An arginine at the end of a helix, flanked by a leucine and a nearby glutamate, marks this site on nucleoside triphosphate pyrophosphatase. The binder is an 82-residue minibinder. Every structure and change in binding described here is a computational prediction, not an observation.

Target sequence: MTQIILASASASRSALLTGAAITHSKIPAHLDEDALKDEYLLRGHSPKSVAVRLAEAKALHVSATNPGLVLGGDQVLQLEKDLISKSHDMDEARVLLKRMSGQTHYLHAGMALAENGHLVWSHVETAEMTVRHLSDEFIDTYLAESGDKILSSVGCYQLENTGVHLFDAIRGDYFTVLGLPLLPLLAQLRNMKVITA

Starting binder: MKYEIVKEQSDPDEYKDFYKEVFEKYEELDMSGAVIELDGKDIAALASDLKDKDGNEYVLFNFKVTDGDDEYYRALLAKKLN

Structure prediction before any mutation:
């Protein structure tokens, strides 16, 4: 039986796998993701490519010392030409929400599978997120009611709970928005006979 | 495999300039996971194969070092020795 290892500390990615009954262990990658993001941007990678390259880096790094099939994941937010990092506090979250207000941004969710230090597969999915016009009063209420947990998500929202209030339209897959595109991942695991076809 | 260290960076404030210099000189090739020996310890690293304009082969290693309470990130640009 192939052991699946999630190379991420992300509770949301782990929860998605658990919800799909995909047994896995968690071993976070010991990489400086901000430094790698800077490296990839300076090499001229698009925000979409950065998402897949970071997912690949995490899977590769963990697979060098851990036998099994290693899944790396990363999600980036692209607003206009900018790649947005996670907010460090609620003041940064407020600024970001004001900037996203009335705008469309993109979530790029990258995935990679690696084994024994070598890439097996990689994939990226994009969701188009159209934020409605947000009043200052709404933003303040949203942040107060949502609490610090939203800081763990790029964009300061979790669509599966209060984040749904931000949007006029979403074009893309729900699991992509949550940070792990399960449909293509499950298809690949079936192709590799890791799970029953 | 033996390497000659060409350049390194462990100061997070300097990574942007470090990577900029690397990308001006070297073409990115494949990535892999590797184990390197540093100061008598085996360390898991991300290895990015690189090539300069003359075709000389290099590797950019990215990894984190943990020493008791201290953790820091390092990037090492190394030339493959013939």
């Amino acid at each position: 039986m192939t052991q699946i290892i999630l190379a991420s500390a992300s509770a949301s990615r782990s929860a998605l796998l658990t919800g799909a009954a995909i047994t896995h262990s968690k071993i976070p990658a010991h990489l400086d993701e901000d430094a790698l993001k800077d490296e990839y941007l300076l090499r001229g990678h698009s925000p979409k490519s950065v998402a897949v390259r970071l997912a690949e880096a995490k899977a590769l790094h963990v697979s060098a010392t851990n036998p099994g099939l290693v899944l790396g994941g990363d999600q980036v937010l692209q607003l206009e030409k900018d790649l947005i990092s996670k907010s460090h506090d609620m003041d940064e979250a407020r600024v970001l929400l004001k900037r996203m207000s009335g705008q469309t941004h993109y979530l790029h969710a990258g995935m990679a599978l690696a084994e024994n230090g070598h890439l097996v597969w990689s994939h990226v999915e994009t969701a188009e997120m159209t934020v409605r016009h947000l009043s200052d009063e709404f933003i303040d209420t949203y942040l107060a009611e949502s609490g610090d947990k939203i800081l763990s998500s790029v964009g300061c929202y979790q669509l599966e709970n209060t984040g749904v209030h931000l949007f006029d339209a979403i074009r893309g897959d729900y699991f992509t928005v949550l940070g792990l595109p399960l449909l293509p991942l499950l298809a690949q695991l079936r192709n590799m006979k890791v799970i029953t076809a | 495999m033996k390497y000659e260290i060409v350049k390194e960076q462990s100061d997070p404030d300097e990574y942007k300039d470090f990577y900029k210099e690397v990308f001006e000189k070297y073409e990115e090739l494949d990535m892999s996971g590797a184990v390197i020996e540093l100061d008598g310890k085996d360390i898991a690293a991300l290895a990015s194969d690189l090539k300069d304009k003359d075709g000389n082969e290099y590797v950019l290693f990215n990894f984190k070092v943990t020493d008791g309470d201290d953790e820091y990130y390092r990037a090492l640009l190394a030339k493959k020795l013939n």

That arginine, target Arg43, initially meets Phe23 of the binder's helix and Glu28 of its sheet. Further along the sheet, Met31 and Leu46 rest against target Leu60. Target residues are always labelled as such, and all others belong to the binder. Each step mutates the parent sequence, meaning the best design so far, and is compared with it.

Q: Is predicted binding lower or higher after Phe23→Tyr and Val35→Asp?

A: Much lower, and the variant has no reliable pose. In the parent, Phe23 lies against target Glu39 and Arg43, while Val35 on strand 2 grazes target Ala64 and Thr65. Partly burying a new hydroxyl or carboxylate may be costly, but either mutation could be responsible.

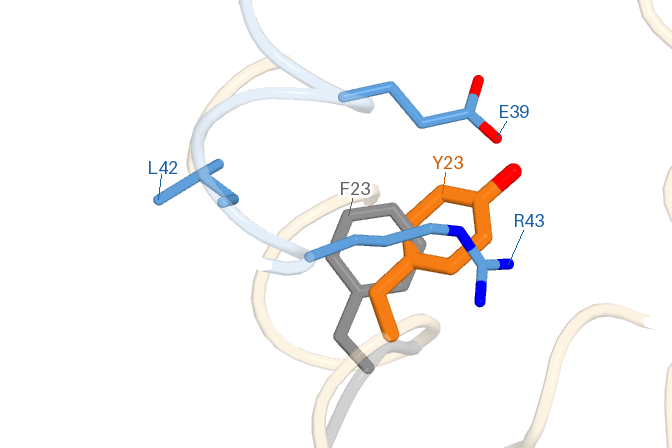
Phe23→Tyr, laid onto the parent's pose near target Glu39, Leu42 and Arg43, with the old side chain gray, the new one orange and target residues blue. Only one of the repeated predictions is pictured each time, with dashes for its possible hydrogen bonds; the description keeps to bonds found in a majority of the models.

Q: Do Lys20→Tyr, Phe23→Tyr and Leu60→Ala help or hurt modelled binding?

A: They hurt badly, leaving no credible complex. Lys20 on the helix had brushed target Leu42, and the binder's Leu60 on strand 4 had brushed target Glu39 and Arg43. The recurrence of Tyr23 casts suspicion on its hydroxyl, though shrinking Leu60 could also loosen the binder's own packing.

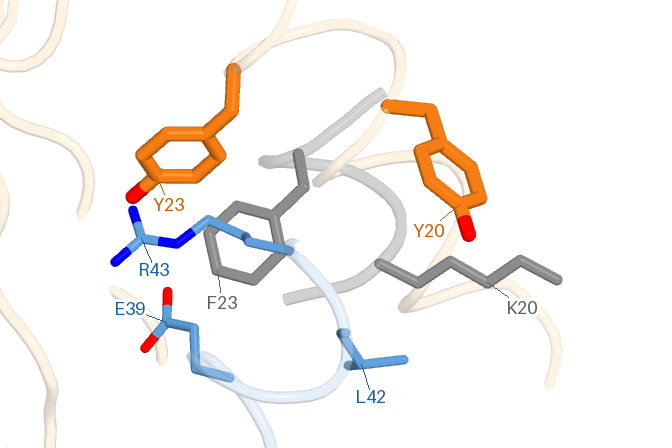
Phe23→Tyr and Lys20→Tyr beside target Glu39, Leu42 and Arg43.

Q: Do Lys16→His and Gly33→Ala leave predicted affinity intact?

A: No, it drops sharply, and the binder cannot be placed with confidence. The parent's Lys16 only skims target Leu42, whereas Gly33 on strand 2 forms a backbone-to-backbone hydrogen bond with target Gly117. So close an approach may leave no room for a methyl group, although the alanine is not tested alone.

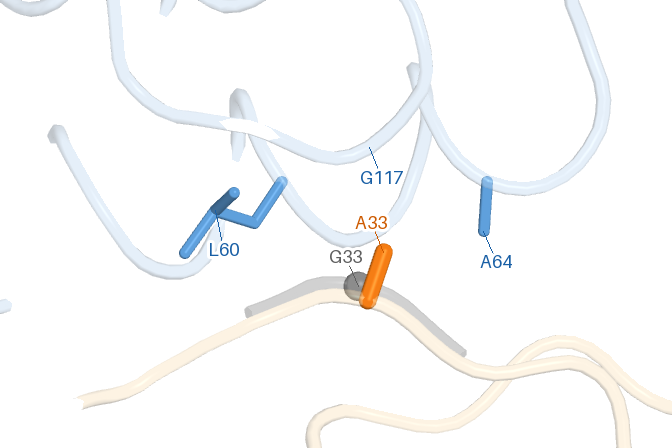
Gly33→Ala with target Leu60, Ala64 and Gly117.

Q: Is computed binding lower or higher after Glu27→Asn and Leu50→His?

A: Lower. Asn27 grazes target Arg43 where Glu27 had no steady contact, and His50 on strand 3 turns a light touch on that arginine into a hydrogen bond. However, Asn62 loses its packing against target Leu36, as does Tyr73 against target Ala35. The new bond apparently cannot offset these losses, or the removal of a negative charge near the arginine.

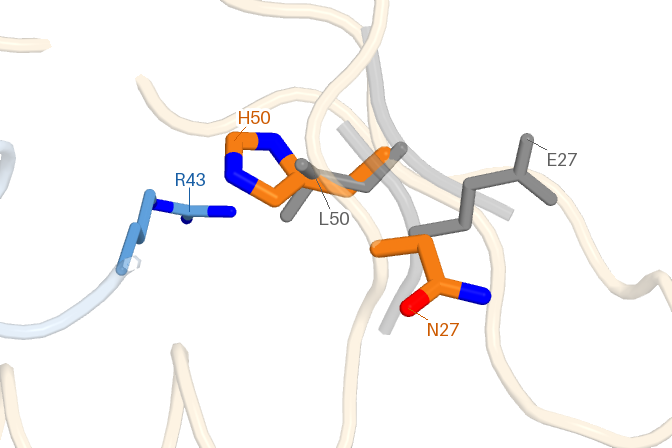
Leu50→His and Glu27→Asn around target Arg43.

Q: Do Met31→Gln and Leu50→Glu help or hurt?

A: They hurt predicted binding severely, and no dependable pose emerges. Met31 had lain across target Arg53 and Leu60, with Leu50 at the fringe of target Arg43. Both mutations swap a hydrophobic side chain for a polar one, and an amide is probably a poorer cover for the target's leucine than methionine is.

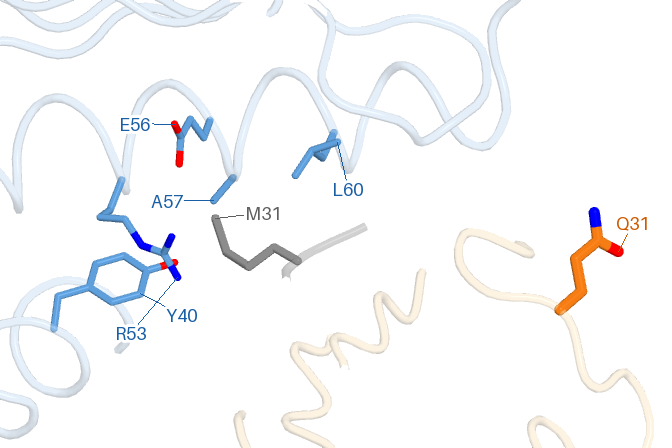
Met31→Gln, laid onto the parent's pose, among target Tyr40, Arg53, Glu56, Ala57 and Leu60.

Q: Is expected affinity intact after Tyr15→Ala and Ala44→Met?

A: No, it falls steeply, with no convincing pose. Alanine removes the ring that Tyr15 on the helix sets against target Ala35. Ala44 on strand 3 had nestled against target His61 and hydrogen-bonded to it through the backbone, an arrangement that a longer side chain might disturb. The two effects cannot be separated.

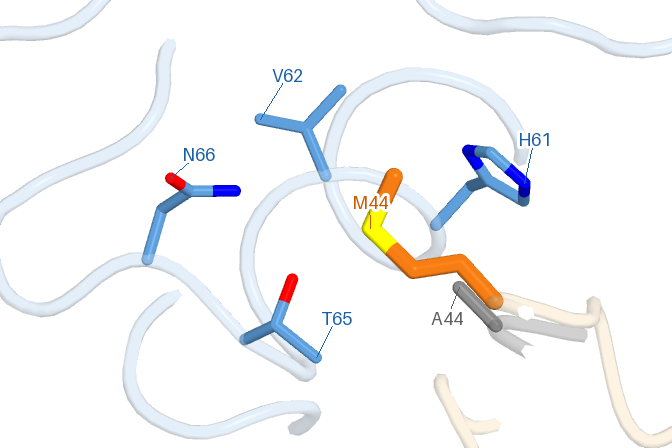
Ala44→Met near target His61, Val62, Thr65 and Asn66.

Q: Is modelled binding lower or higher with Tyr19→Asn and Phe23→Val?

A: Far lower, and the binder's position becomes uncertain. One helical turn apart, the parent's two rings cover target Ala35, Glu39 and Arg43. Even charged side chains offer hydrocarbon stems for packing, and the smaller replacements probably fail to reach them.

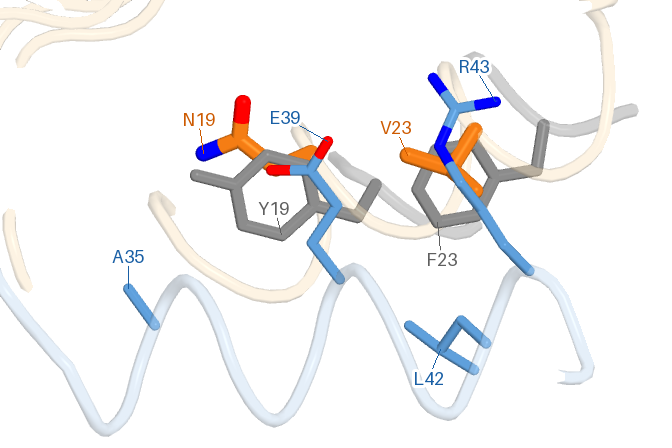
Tyr19→Asn and Phe23→Val, laid onto the parent's pose, facing target Ala35, Glu39, Leu42 and Arg43.

Q: Do Ser32→Asn and Asn62→Leu help or hurt predicted binding?

A: They help, and this variant becomes the parent sequence. Ser32 on strand 2 only skimmed the target, whereas the longer Asn32 hydrogen-bonds to target His118. Leu62 on strand 4 touches target Leu31 and Leu36 lightly, where Asn62 had packed against the latter. Elsewhere, Tyr15 gains contact with target Asp32, Lys20 with target Leu42 and the Tyr26 backbone with target Arg43, while Tyr73 loses its packing on target Ala35. The benefit could come from either mutation or from this wider settling.

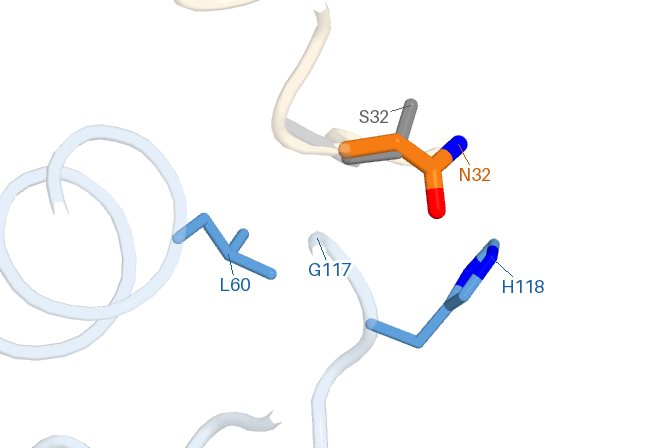
Ser32→Asn beside target Leu60, Gly117 and His118.

Q: Do Val35→Gln, Leu46→Met and Tyr73→His leave computed affinity intact?

A: No, it drops greatly, and no trustworthy pose remains. In the new parent, Val35 rests on target Ala64, and Leu46 on strand 3 fits among target Leu31, Ala57 and Leu60. Tyr73 on strand 5 covers target Leu31 and Asp32, hydrogen-bonding to the former's backbone. Three packing sites change in shape or polarity together, so the cause is unresolved.

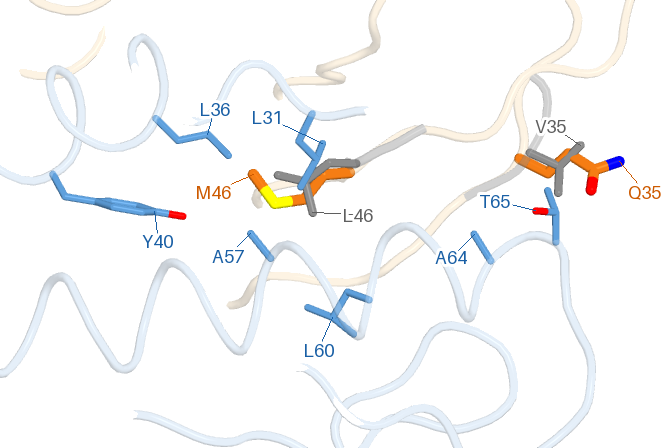
Leu46→Met and Val35→Gln with target Leu31, Leu36, Ala57, Leu60 and Ala64.

Q: Is predicted binding lower or higher after Glu27→Tyr and Leu62→Met?

A: Much lower. Tyr27 merely grazes target Arg43, as Glu27 did, and Met62 packs more fully against target Leu36 than leucine did. Yet Glu28 loses its hydrogen bond to target His45, Tyr15 its packing on target Asp32, and Val35 its packing on target Ala64. A closer local fit may come at the expense of the wider interface, and losing the charge at position 27 may again matter.

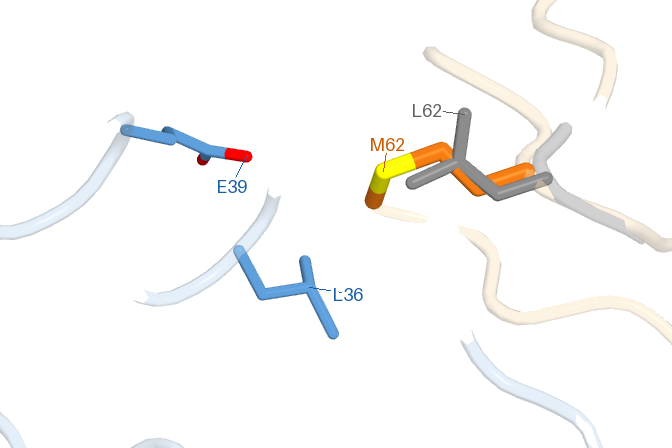
Leu62→Met next to target Leu36 and Glu39.

Q: Do Asn32→Ser, Leu62→Asn and Ala75→Lys help or hurt?

A: They help predicted binding, and all three pass into the parent sequence. The first two restore the starting residues: Ser32 gives up the hydrogen bond to target His118, and Asn62 lightly touches target Leu31, Leu36 and Glu39. Lys75 on strand 5 just reaches target Ala35, where alanine had no steady contact. Tyr15, Ala44 and Tyr73 each lose an interaction, so the contacts do not explain the gain. One possibility is longer-range attraction between the lysine and acidic target residues such as Asp32 and Glu39.

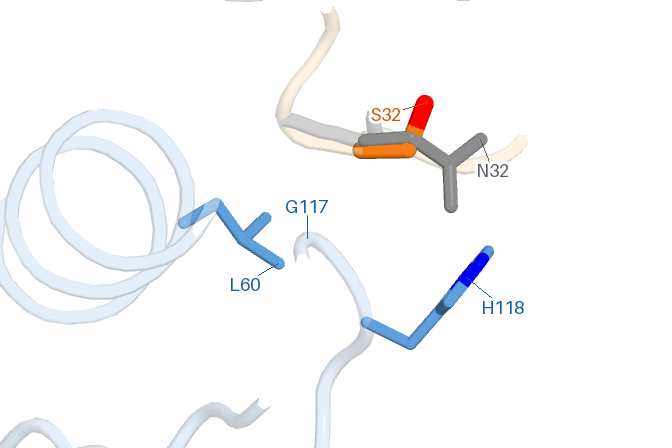
Asn32→Ser beside target Leu60, Gly117 and His118.

Q: Does modelled affinity stay intact with Tyr19→Phe and Leu46→Asp?

A: No, it plunges, and the complex has no reliable arrangement. Tyr19, which lay against target Glu39, loses only its hydroxyl. Leu46 had sat among target Leu36, Ala57 and Leu60, where a carboxylate would shed water for nonpolar neighbours. That makes aspartate the likelier cause, though it is not isolated.

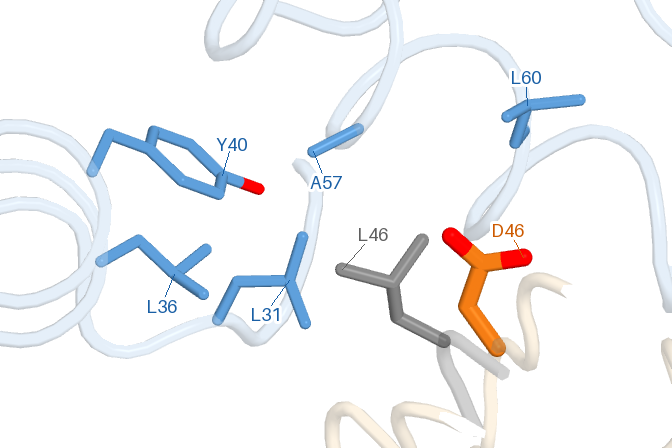
Leu46→Asp, laid onto the parent's pose, among target Leu31, Leu36, Tyr40, Ala57 and Leu60.

Q: Is expected binding lower or higher after Tyr15→Arg, Glu28→Arg and Asn62→Tyr?

A: Lower. Arg15 keeps the contact with target Ala35 and adds salt bridges to target Asp32 and Asp38. Tyr62 firms up light contacts with target Leu36 and Glu39, hydrogen-bonding to the latter. But Glu28's salt bridge to target Arg53 and hydrogen bond to target His45 vanish, and Arg28, though paired with target Glu39, brings positive charge close to target Arg43. Met31 also slips off target Arg53 and Glu56. The repulsion and losses seem to outweigh the additions.

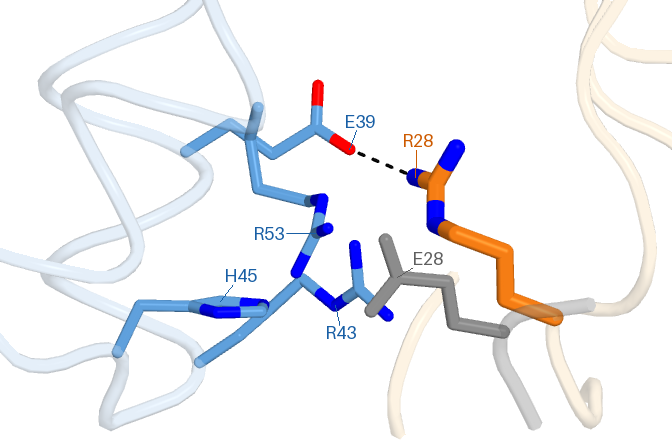
Glu28→Arg among target Glu39, Arg43, His45 and Arg53.

Q: Do Glu28→Tyr, Ala44→Tyr and Lys75→Trp help or hurt computed binding?

A: They hurt greatly. Tyr28 lies against target Glu39 and Arg43 but lacks glutamate's polar links. Tyr44 keeps the backbone bond to target His61 and reaches target Thr65, and Trp75 settles on target Ala35. Tyr15 and Lys16 engage target Asp38, but Phe23 loses target Glu39, Met31 loses target Arg53 and Leu46 loses target Leu60. The bulky rings may displace the central packing while removing useful charges.

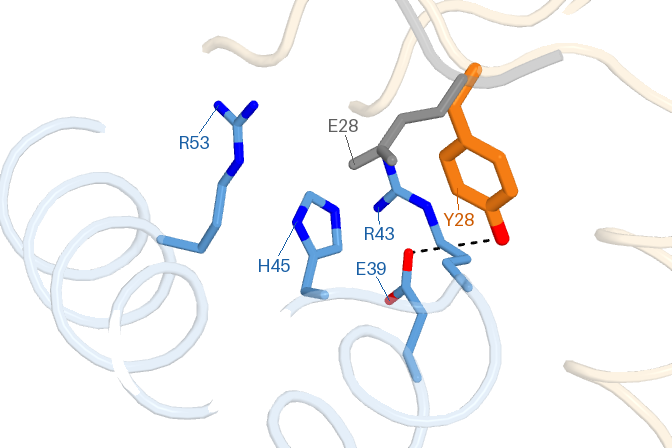
Glu28→Tyr among target Glu39, Arg43, His45 and Arg53.

Q: Do Leu46→Pro, Leu60→Ile and Tyr73→Arg leave predicted affinity intact?

A: No, it falls a long way, without a credible pose. Proline removes the leucine facing target Leu36, Ala57 and Leu60, and its missing backbone NH may disrupt the sheet. Arginine replaces the ring over target Leu31 and Asp32. The binder's Leu60 only brushed target Glu39, so that mutation seems the mildest.

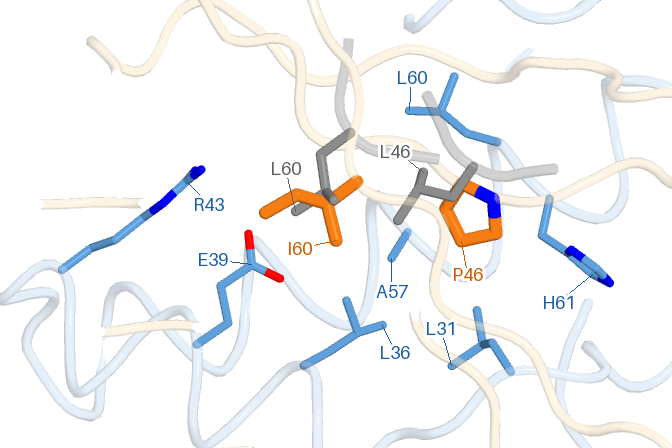
Leu46→Pro and Leu60→Ile with target Leu36, Glu39, Arg43, Ala57 and Leu60.

Q: Is modelled binding lower or higher after Met31→Gln, Gly33→Phe and Ala44→Asn?

A: Far lower, and the binder finds no dependable position. Met31 had spanned target Arg53, Glu56, Ala57 and Leu60, while the Gly33 and Ala44 backbones bonded to target Gly117 and His61 respectively. Added polarity at position 31 and crowding at position 33 would both fit the earlier steps, though neither is isolated.

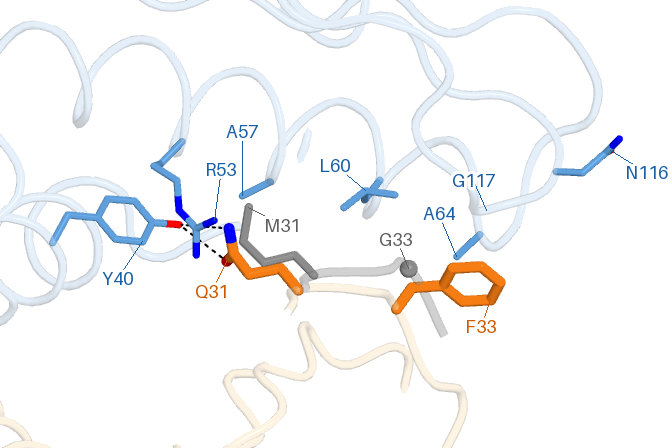
Met31→Gln and Gly33→Phe near target Arg53, Ala57, Leu60, Ala64 and Gly117.

The best design in the series comes from the eleventh step: MKYEIVKEQSDPDEYKDFYKEVFEKYEELDMSGAVIELDGKDIAALASDLKDKDGNEYVLFNFKVTDGDDEYYRKLLAKKLN

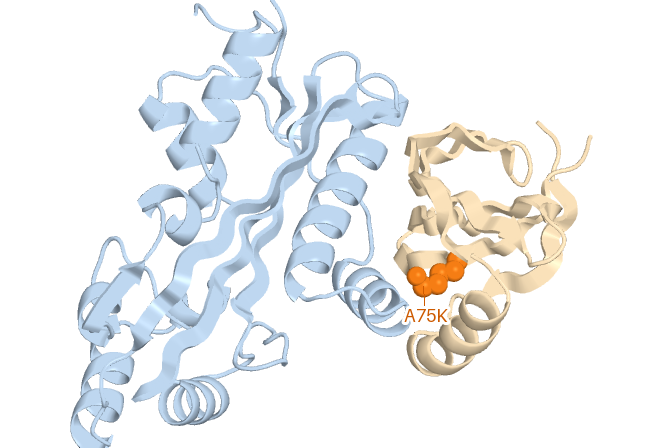
The whole final complex, with the target pale blue, the binder pale orange and the side chain that differs from the start, Ala75→Lys, as orange spheres.

This design is predicted to bind far better than the start. Because the two differ only by Ala75→Lys, the comparison credits that mutation, despite its slight contact with the target.

The predictions favor a hydrophobic centre, with Met31 and Leu46 covering the patch around target Ala57 and Leu60. Around it they favor aromatic rings: Tyr15, Tyr19 and Phe23 along target Ala35, Glu39 and Arg43, and Tyr73 over target Leu31 and Asp32. They also favor an acid at position 28, facing target Arg43, His45 and Arg53, and lysine at position 75. Backbone hydrogen bonds from Tyr26 and the small Gly33 and Ala44, along with Lys64 against target His30, complete the modelled interface.

What to avoid is less certain, since every losing variant carries several mutations. The predictions lean against polar residues in the hydrophobic centre, larger side chains at positions 33 and 44, smaller ones in place of the helix's rings, and removal of the acids at positions 27 and 28. They also disfavor gaining new contacts at the cost of the central packing.